Antibody mutations at the surface of a ubiquitin-like domain

A lone phenylalanine, set among loops rich in acidic and polar residues, is the only aromatic side chain at this site on the target, a eukaryotic ubiquitin-like domain-containing protein. The binder is an antibody Fv. All structures and binding outcomes here are computational estimates, and none has been measured.

Target sequence: EVEYLNIRTVTQHGSEIFFKLKITTPFQKLMHAYCSRQGVSLSAVRFIFDGTDINETQTPAQLDMEDGDVIHVEVRQ

Starting antibody: VH: QVQLVQSGAEVKKPGASVKVSCKAFGYGSTLKVIHWVRQAPGQGLEWVGWIGGRYRYANYAQKFQGRVTMTRDTSISTAYMELSRLRSDDTAVYYCARLNISILALGIWGQGTMVTVSS VL: DIQMTQSPSSVSASVGDRVTIACRASESISSFLNWYQQRPGKAPQLLIYAASKLHSGVPSRFSGSGSGTDFTLTINSLQPEDFATYYCQQNYGDSFTFGGGTKLEIK

Folding the sequences together gives this model.
């Protein structure tokens, strides 16, 4: 059975949005949902896990994430 | 300080299988995402796949799909790679390497295991 | 699979020389590229991650640049210990493919 995780996205300003994602689901789903909800383009933001950028083809399983882990979202400069 | 120590060299006949082990040592360390990379004599590095740390998921290079199985035993901090239906062109040094999630790179490598497939 | 092409396949150089090694991806991988050094008879060692960031303990004579599809590893003022084979590796896709390698030999 494929496990789901609750992933917190946290902005530079401290705002949080939660996403529920299967550990095998590419981050594309989370990233598109985030960008749609926030009214921003994907190219305008960085998604960061454990100090490094992540991309839309990677999965929570690939990054060994656990429930409640944080993805930081930063505006590109 | 984490070390990866692999099982010893193997000599196999075509059609057989080989299972290589990779054990993690180090204070406070746990088994994490392990990648397997091979290198045929005189050739470059070839990515074989990875096995997850927390999860029992593995992802394999297309070339090895159907012939490779990656498993782990967290109680002894050991990852395994089994390659079946061996051919002479599977002769290579097989490395395990641990993913450093903070940099998304293979920062710690095992010493390599030579697998020789000959008739 | 994302294909990684390295050039040249080998290069001869002298201690003190500056060497550049190229790596090209078959599709954009942003900055998701690592460089590894492999000395003869040894396991590979990480040099550079995220295209341009030096791994801990790596001498500053190593530098990486590029994004998208074209990447370069530069070694300034070669030292005897730098004669090795260098590999790029993409970590953008779900497979972590390597380039074919560049062997750096003493002239």
């Amino acid at each position: 059975e494929v496990e789901y995780l609750n992933i917190r996205t946290v902005t530079q300003h401290g705002s949080e949005i939660f996403f529920k994602l299967k550990i095998t689901t590419p981050f594309q789903k989370l990233m598109h949902a985030y960008c749609s909800r926030q009214g921003v383009s994907l190219s305008a933001v960085r998604f960061i896990f454990d100090g490094t950028d992540i991309n839309e083809t990677q999965t929570p399983a690939q990054l060994d994430m656990e429930d409640g882990d944080v993805i930081h979202v930063e505006v590109r400069q | 300080q984490v070390q990866l120590v692999q099982s010893g060299a193997e000599v196999k006949k075509p059609g057989a299988s080989v299972k290589v082990s990779c054990k993690a040592f180090g204070y406070g360390s746990t088994l994490k995402v392990i990648h397997w990379v091979r290198q045929a004599p005189g050739q470059g590095l070839e990515w074989v796949g990875w096995i997850g740390g927390r999860y029992r998921y593995a992802n394999y290079a297309q070339k090895f799909q159907g012939r490779v199985t990656m498993t782990r035993d967290t109680s002894i901090s050991t990852a395994y790679m089994e390659l079946s239906r061996l051919r002479s062109d599977d002769t290579a040094v097989y490395y395990c390497a641990r993913l450093n999630i903070s940099i998304l790179a293979l920062g710690i490598w095992g010493q390599g295991t030579m697998v020789t497939v000959s008739s | 699979d994302i294909q990684m092409t390295q050039s040249p396949s080998s290069v001869s150089a002298s201690v003190g020389d500056r060497v550049t090694i190229a790596c090209r991806a078959s599709e954009s991988i942003s900055s998701f590229l690592n460089w590894y050094q492999q000395r003869p008879g040894k396991a590979p060692q990480l040099l550079i991650y995220a295209a341009s960031k030096l791994h801990s303990g790596v001498p500053s004579r190593f530098s990486g640049s590029g994004s998208g599809t074209d990447f370069t590893l530069t070694i300034n003022s070669l030292q005897p210990e730098d004669f090795a084979t260098y590999y790029c590796q993409q970590n953008y896709g779900d497979s972590f493919t390597f380039g074919g390698g560049t062997k750096l030999e003493i002239k």

HC and LC mark the antibody's heavy and light chains, and residues without either label belong to the target. Numbering runs sequentially along each chain and follows no antibody scheme. Each design adds one mutation to the working design, the best so far, and is compared with it. A mutation is dropped unless it is said to be kept.

1. What does LC Gly93Ser do in CDR-L3? It is predicted to be harmful. The glycine only grazes Thr57 and Gln62, and the serine version cannot be placed reliably on the target. The loop may need glycine's small size or backbone freedom, but there are no new contacts to confirm this.

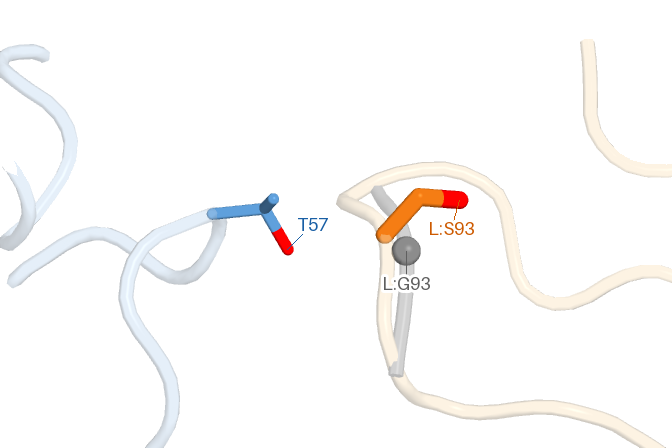
LC Gly93Ser is shown near Thr57, with the old residue in gray, the new one in orange and the target in blue. Only one of the repeated predictions is pictured each time, with dashes for its possible hydrogen bonds; only those that persist from model to model count as bonds in the text.

2. Can LC Tyr92Gln replace the neighboring ring with an amide? The mutation is expected to hurt. The tyrosine rests against Asn55 while its backbone hydrogen-bonds to Asn55 and Thr57. Glutamine gives no dependable model of the complex, so the idea that the ring steadies those bonds remains an inference.

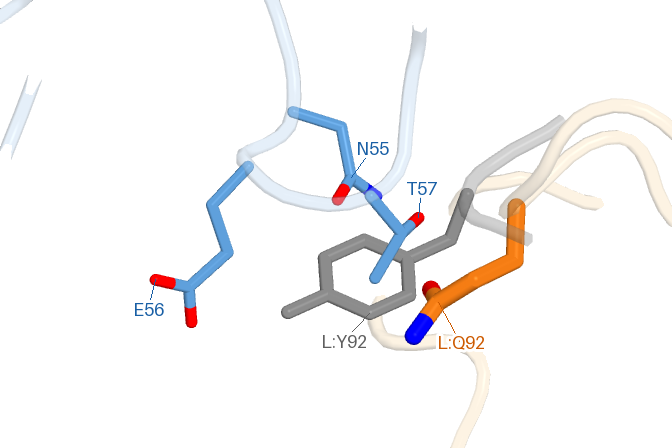
LC Tyr92Gln is shown with Asn55, Glu56 and Thr57.

3. How does the more rigid LC Gly93Pro fare? It is predicted to be harmful. Glycine's light touch on Thr57 and Gln62 gives way to an uncertain binding arrangement. Proline and serine both add bulk and restrict the backbone, which suggests that this position needs room or flexibility.

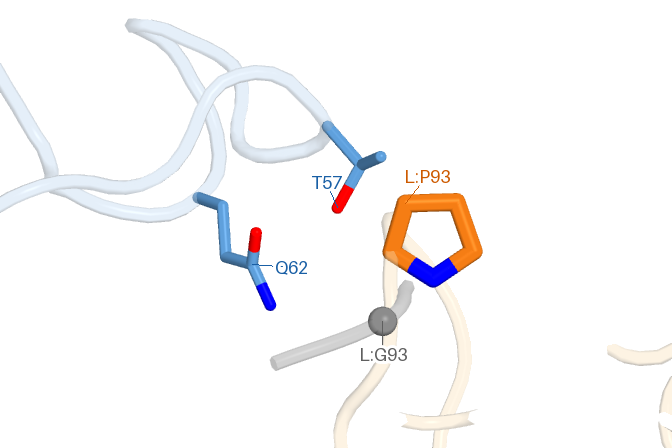
LC Gly93Pro is shown with Thr57 and Gln62.

4. What comes of adding a methyl group to CDR-H2 with HC Gly52Ala? This is expected to help, and the working design keeps it. Glycine has no lasting target contact, whereas alanine brushes Ala61 and Asp64, and the backbone of LC Gly93 gains a hydrogen bond to Gln62. With so little direct contact, the benefit may come from a steadier loop.

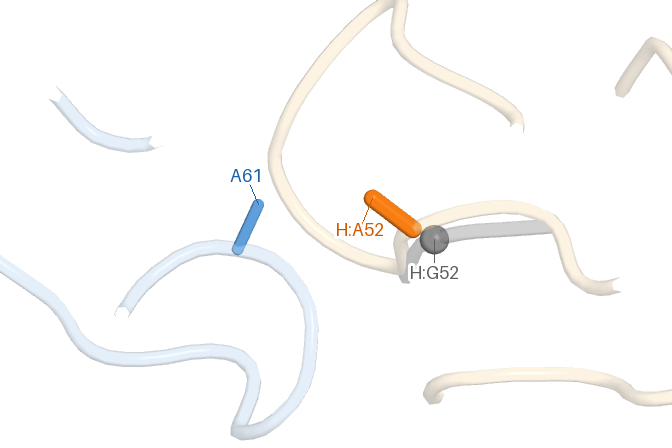
HC Gly52Ala is shown with Ala61.

5. Does HC Ile101Phe suit the patch around the target's phenylalanine? It is predicted to be very harmful. This CDR-H3 isoleucine lies against the hydrophobic Phe49 and Leu63, and its replacement leaves no trustworthy model of the complex. A broad, flat ring may not fit where a compact branched chain does.

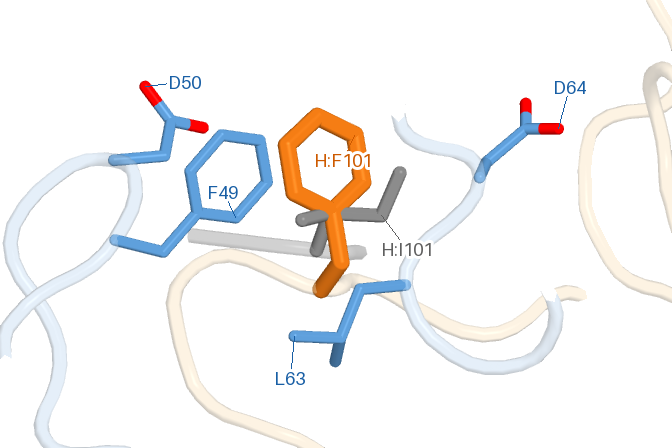
HC Ile101Phe is shown with Phe49, Asp50, Leu63 and Asp64.

6. What about a smaller ring in CDR-H2, HC Tyr55His? The change is expected to hurt. Histidine preserves the contact with Ile23 and the hydrogen bond to the Met65 backbone, and it also bonds to Glu3 and touches Leu5. However, it loses Ala61, and HC Ile101 loses Leu63. That nonpolar packing may be worth more than the added contacts.

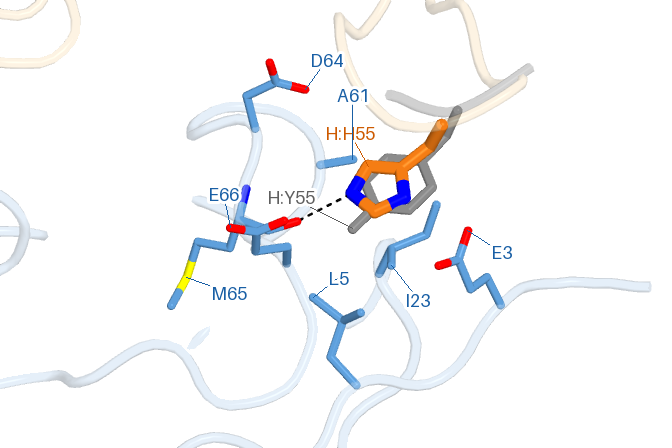
HC Tyr55His is shown with target residues including Glu3, Leu5, Ile23, Ala61 and Met65.

7. What happens when LC Phe96Gly removes a side chain from CDR-L3? The removal is predicted to be harmful. Phenylalanine only skims Gln62, and glycine makes no stable contact. So faint a contact hardly explains the result, though the ring may also support the antibody's own loops.

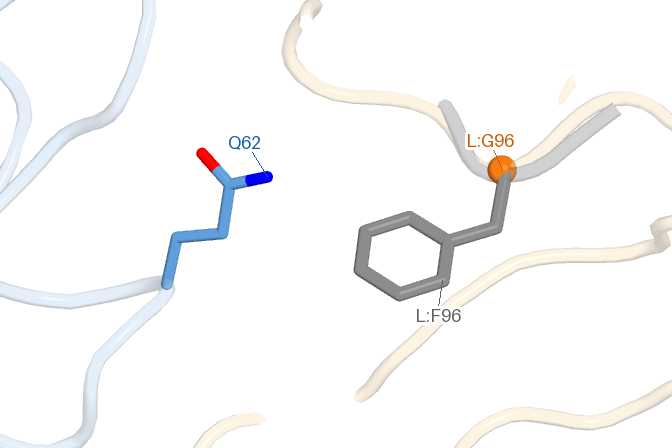
LC Phe96Gly is shown with Gln62.

8. How does HC Arg54Met, which removes a charge from CDR-H2, compare? It is expected to hurt. Methionine still lies against Asp64 and Glu66, and its backbone still bonds to Asp64. Arginine's salt bridge to Glu66 and its hydrogen bond to the Asp64 backbone are gone, suggesting that this acidic stretch prefers a positive partner.

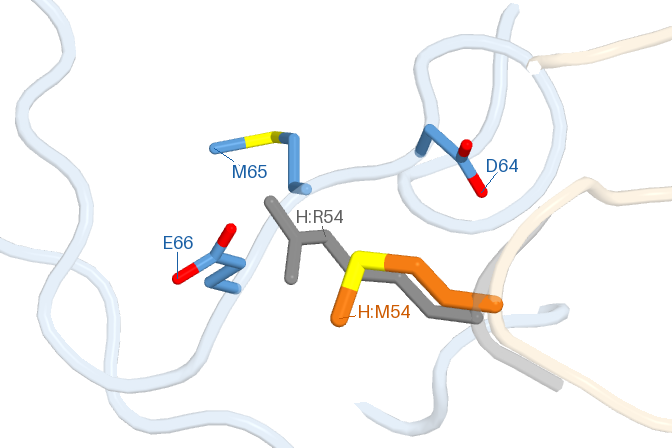
HC Arg54Met is shown with Asp64, Met65 and Glu66.

9. And what of removing a charge from CDR-L3 with LC Asp94Gln? This is predicted to be very helpful and is kept in the working design. Aspartate scarcely reaches Gln62, while glutamine settles against both Thr59 and Gln62. The extra length probably improves the fit, and a neutral amide may avoid repulsion from an acidic target.

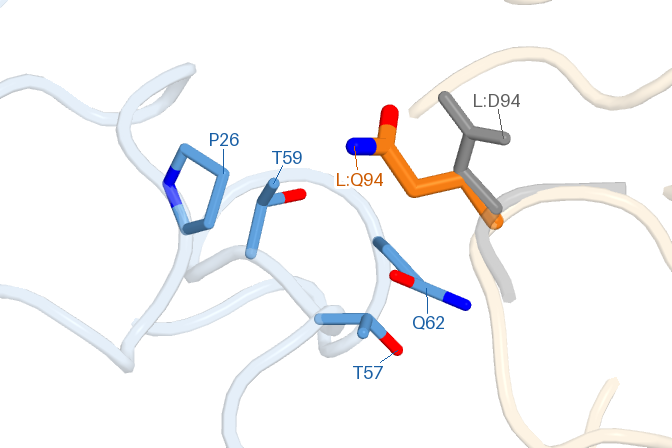
LC Asp94Gln is shown with Pro26, Thr57, Thr59 and Gln62.

10. What does the added hydroxyl of LC Phe32Tyr do in CDR-L1? It is expected to hurt. Phenylalanine lies across Asp53, Ile54 and Asn55. Tyrosine bonds to the Asp53 backbone but packs only against Asn55, and LC Asn91 loses its backbone hydrogen bond to Gln58. The new bond seems too small a return for these losses.

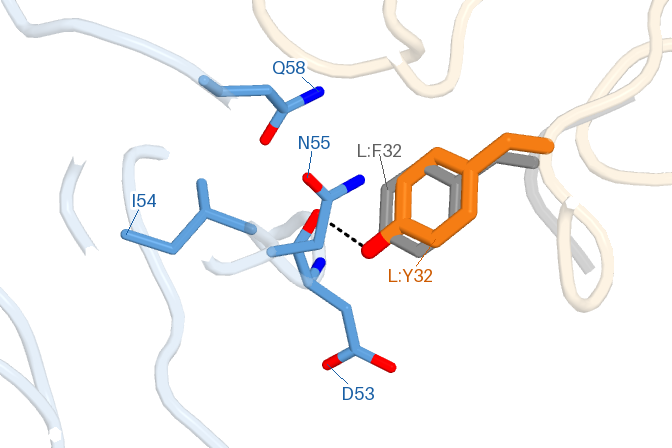
LC Phe32Tyr is shown with Asp53, Ile54, Asn55 and Gln58.

11. Does HC Arg56Gly in CDR-H2 make a difference? It is predicted to be helpful, so the working design keeps it. Neither residue touches the target consistently. HC Ile101 gains contact with Asp64, while HC Gly53 and HC Arg54 lose backbone-mediated hydrogen bonds to that residue. These contacts do not clearly explain the gain, although glycine may let the loop settle differently.

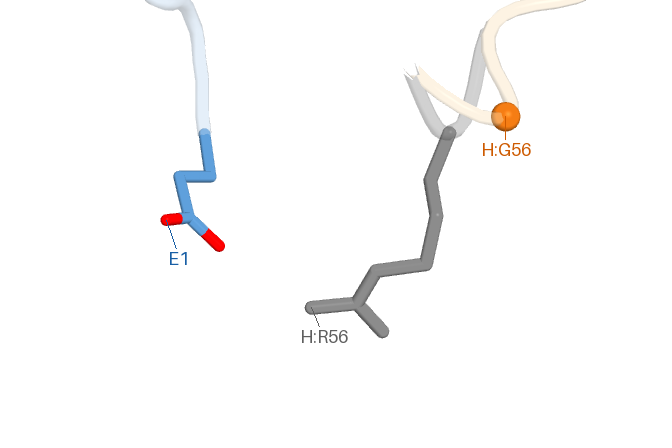
HC Arg56Gly is shown with Glu1.

12. How does CDR-L3 respond to the aromatic LC Gln94Tyr? The mutation is expected to hurt badly. In the working design, glutamine fits against Thr59 and Gln62 and hydrogen-bonds to the Thr57 backbone. Tyrosine merely grazes Thr57 and Gln62, though HC Ala52 gains packing against Ala61. Like the short aspartate, the stiff ring seems unable to match glutamine's flexible reach.

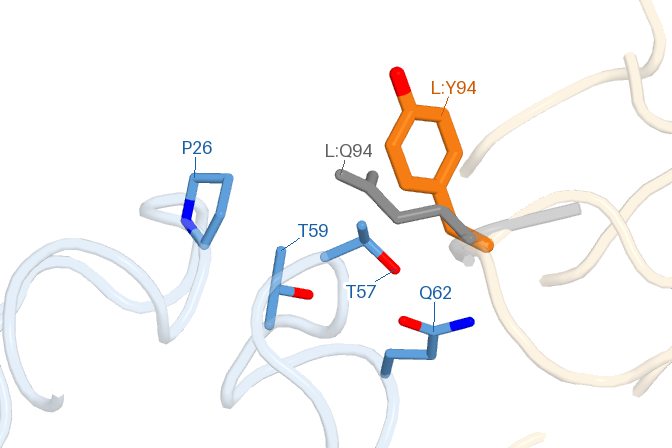
LC Gln94Tyr is shown with Pro26, Thr57, Thr59 and Gln62.

13. What does HC Val33Gln bring to CDR-H1? It is predicted to be very harmful. Valine's packing against Asp64 is traded for a hydrogen bond to the Gln62 backbone. Elsewhere, HC Trp50 loses its packing against Ala61, HC Ile101 against Phe49, and LC Gln94 against Gln62. The longer polar chain may disturb how several loops sit.

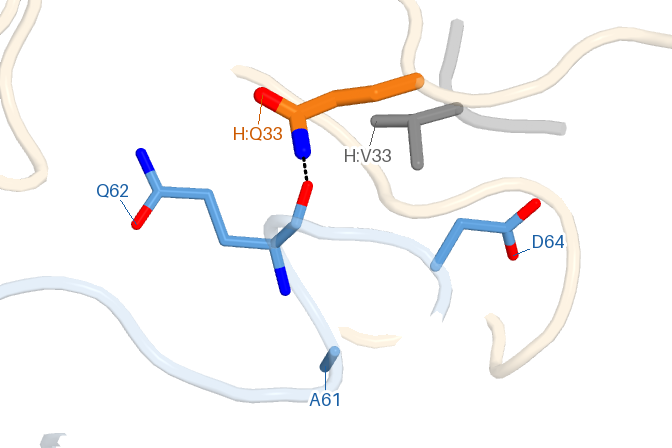
HC Val33Gln is shown with Ala61, Gln62 and Asp64.

14. What if HC Ser102Tyr puts a CDR-H3 hydroxyl on a ring? This is expected to hurt considerably. Serine hydrogen-bonds to Asp50, whereas tyrosine only leans on it. HC Leu104 gains contact with Leu63, but HC Ile101 loses Phe49 and Asp64. Both the missing bond and the added bulk probably contribute.

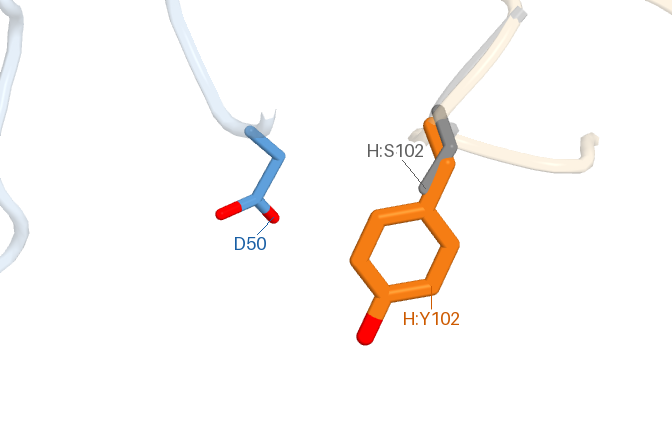
HC Ser102Tyr is shown with Asp50.

15. How does HC Val33Thr, with almost no change in shape, compare? It is predicted to be harmful. Threonine, like glutamine, exchanges packing against Asp64 for a bond to the Gln62 backbone. HC Arg54 gains a bond to the Asp64 backbone and HC Tyr55 gains packing against Met65, apparently without compensating. Together, the two designs suggest that this position should be nonpolar as well as small.

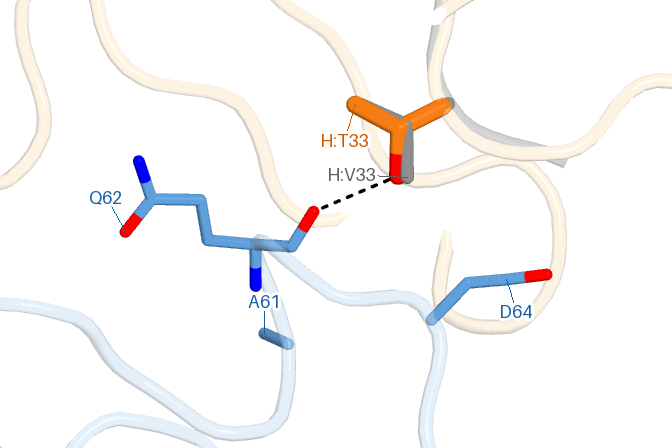
HC Val33Thr is shown with Ala61, Gln62 and Asp64.

16. What follows when HC Tyr55Met swaps a ring for a flexible chain? The swap is expected to hurt. Methionine touches Ile23, Ala61 and Asp64 but gives up Glu3 and the Met65 backbone bond. HC Arg54 takes up those two partners and loses its salt bridges to Asp64 and Glu66, while HC Ile101 loses Asp64. Tyrosine's advantage may lie in reaching Ala61 and bonding to Met65 at once, which neither replacement does.

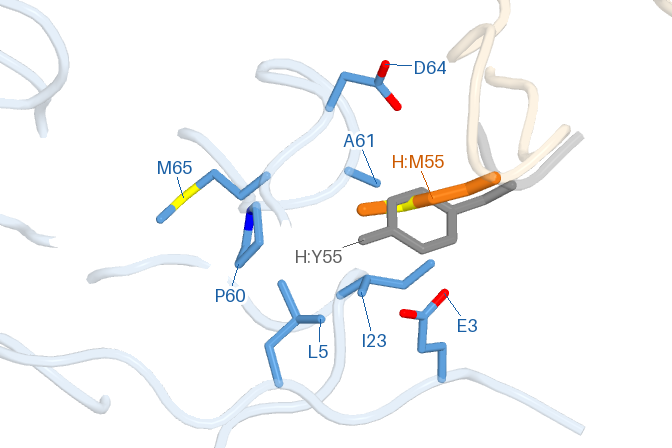
HC Tyr55Met is shown with target residues including Glu3, Ile23, Ala61, Asp64 and Met65.

17. Does LC Phe32Lys, a positive charge near Asp53, suit the site? It is predicted to be harmful. Lysine bonds to the Asp53 backbone but forms no salt bridge. The ring's packing across Asp53, Ile54 and Asn55 disappears, as does that of LC Tyr92 against Thr57. As with tyrosine here, a hydrogen bond seems a poor substitute for broad contact.

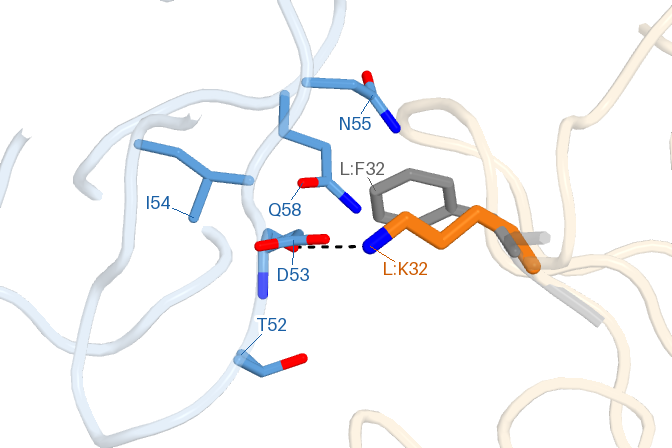
LC Phe32Lys is shown with Thr52, Asp53, Ile54, Asn55 and Gln58.

18. What does HC Ser102Arg do opposite the acidic Asp50? It is expected to hurt. Arginine rests against Asp50 without forming a salt bridge, and serine's hydrogen bond is lost. Since tyrosine loses it too, the spacing probably calls for a short donor.

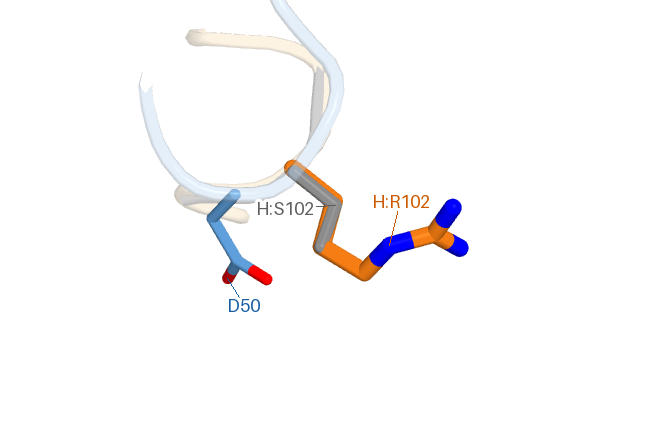
HC Ser102Arg is shown with Asp50.

The best overall is design 11, which carries HC Gly52Ala, HC Arg56Gly and LC Asp94Gln. It is predicted to bind far better than the starting antibody, and its interface is modelled with confidence.

Final antibody: VH: QVQLVQSGAEVKKPGASVKVSCKAFGYGSTLKVIHWVRQAPGQGLEWVGWIAGRYGYANYAQKFQGRVTMTRDTSISTAYMELSRLRSDDTAVYYCARLNISILALGIWGQGTMVTVSS VL: DIQMTQSPSSVSASVGDRVTIACRASESISSFLNWYQQRPGKAPQLLIYAASKLHSGVPSRFSGSGSGTDFTLTINSLQPEDFATYYCQQNYGQSFTFGGGTKLEIK

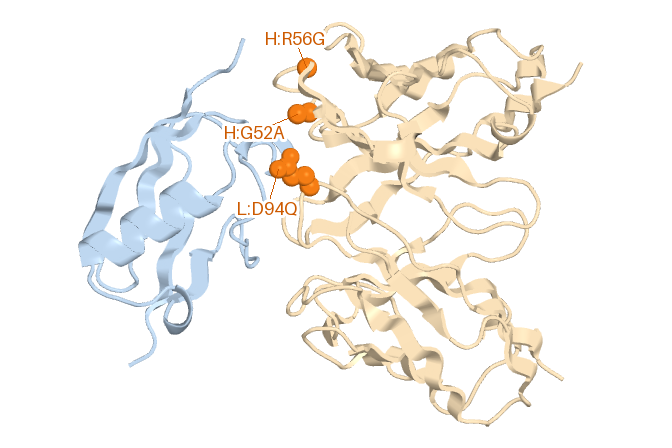
The final complex is shown with the target in pale blue, the antibody in pale orange and the side chains that differ from the start as orange spheres.

On the heavy chain, the predictions favor compact nonpolar side chains at HC Ile101, against Phe49 and Leu63, and at HC Val33, against Asp64. The target's acids are best met by a short donor, HC Ser102, at Asp50 and a positive charge, HC Arg54, at Asp64 and Glu66. HC Tyr55 combines packing against Ile23 and Ala61 with a bond to the Met65 backbone, and nearby the small HC Ala52 and HC Gly56 are preferred despite little or no direct contact. HC Trp50, HC Tyr57 and HC Leu104 add packing, but no alternatives to them are tested.

On the light chain, the predictions favor a nonpolar ring at LC Phe32 across Asp53 to Asn55, aromatics at LC Tyr92 and LC Phe96, an unhindered LC Gly93, and a flexible neutral amide, LC Gln94, against Thr59 and Gln62. Across both chains, they argue against adding bulk at HC positions 33, 101 and 102, trading established packing for a lone hydrogen bond, or adding a positive charge simply because an acid lies nearby.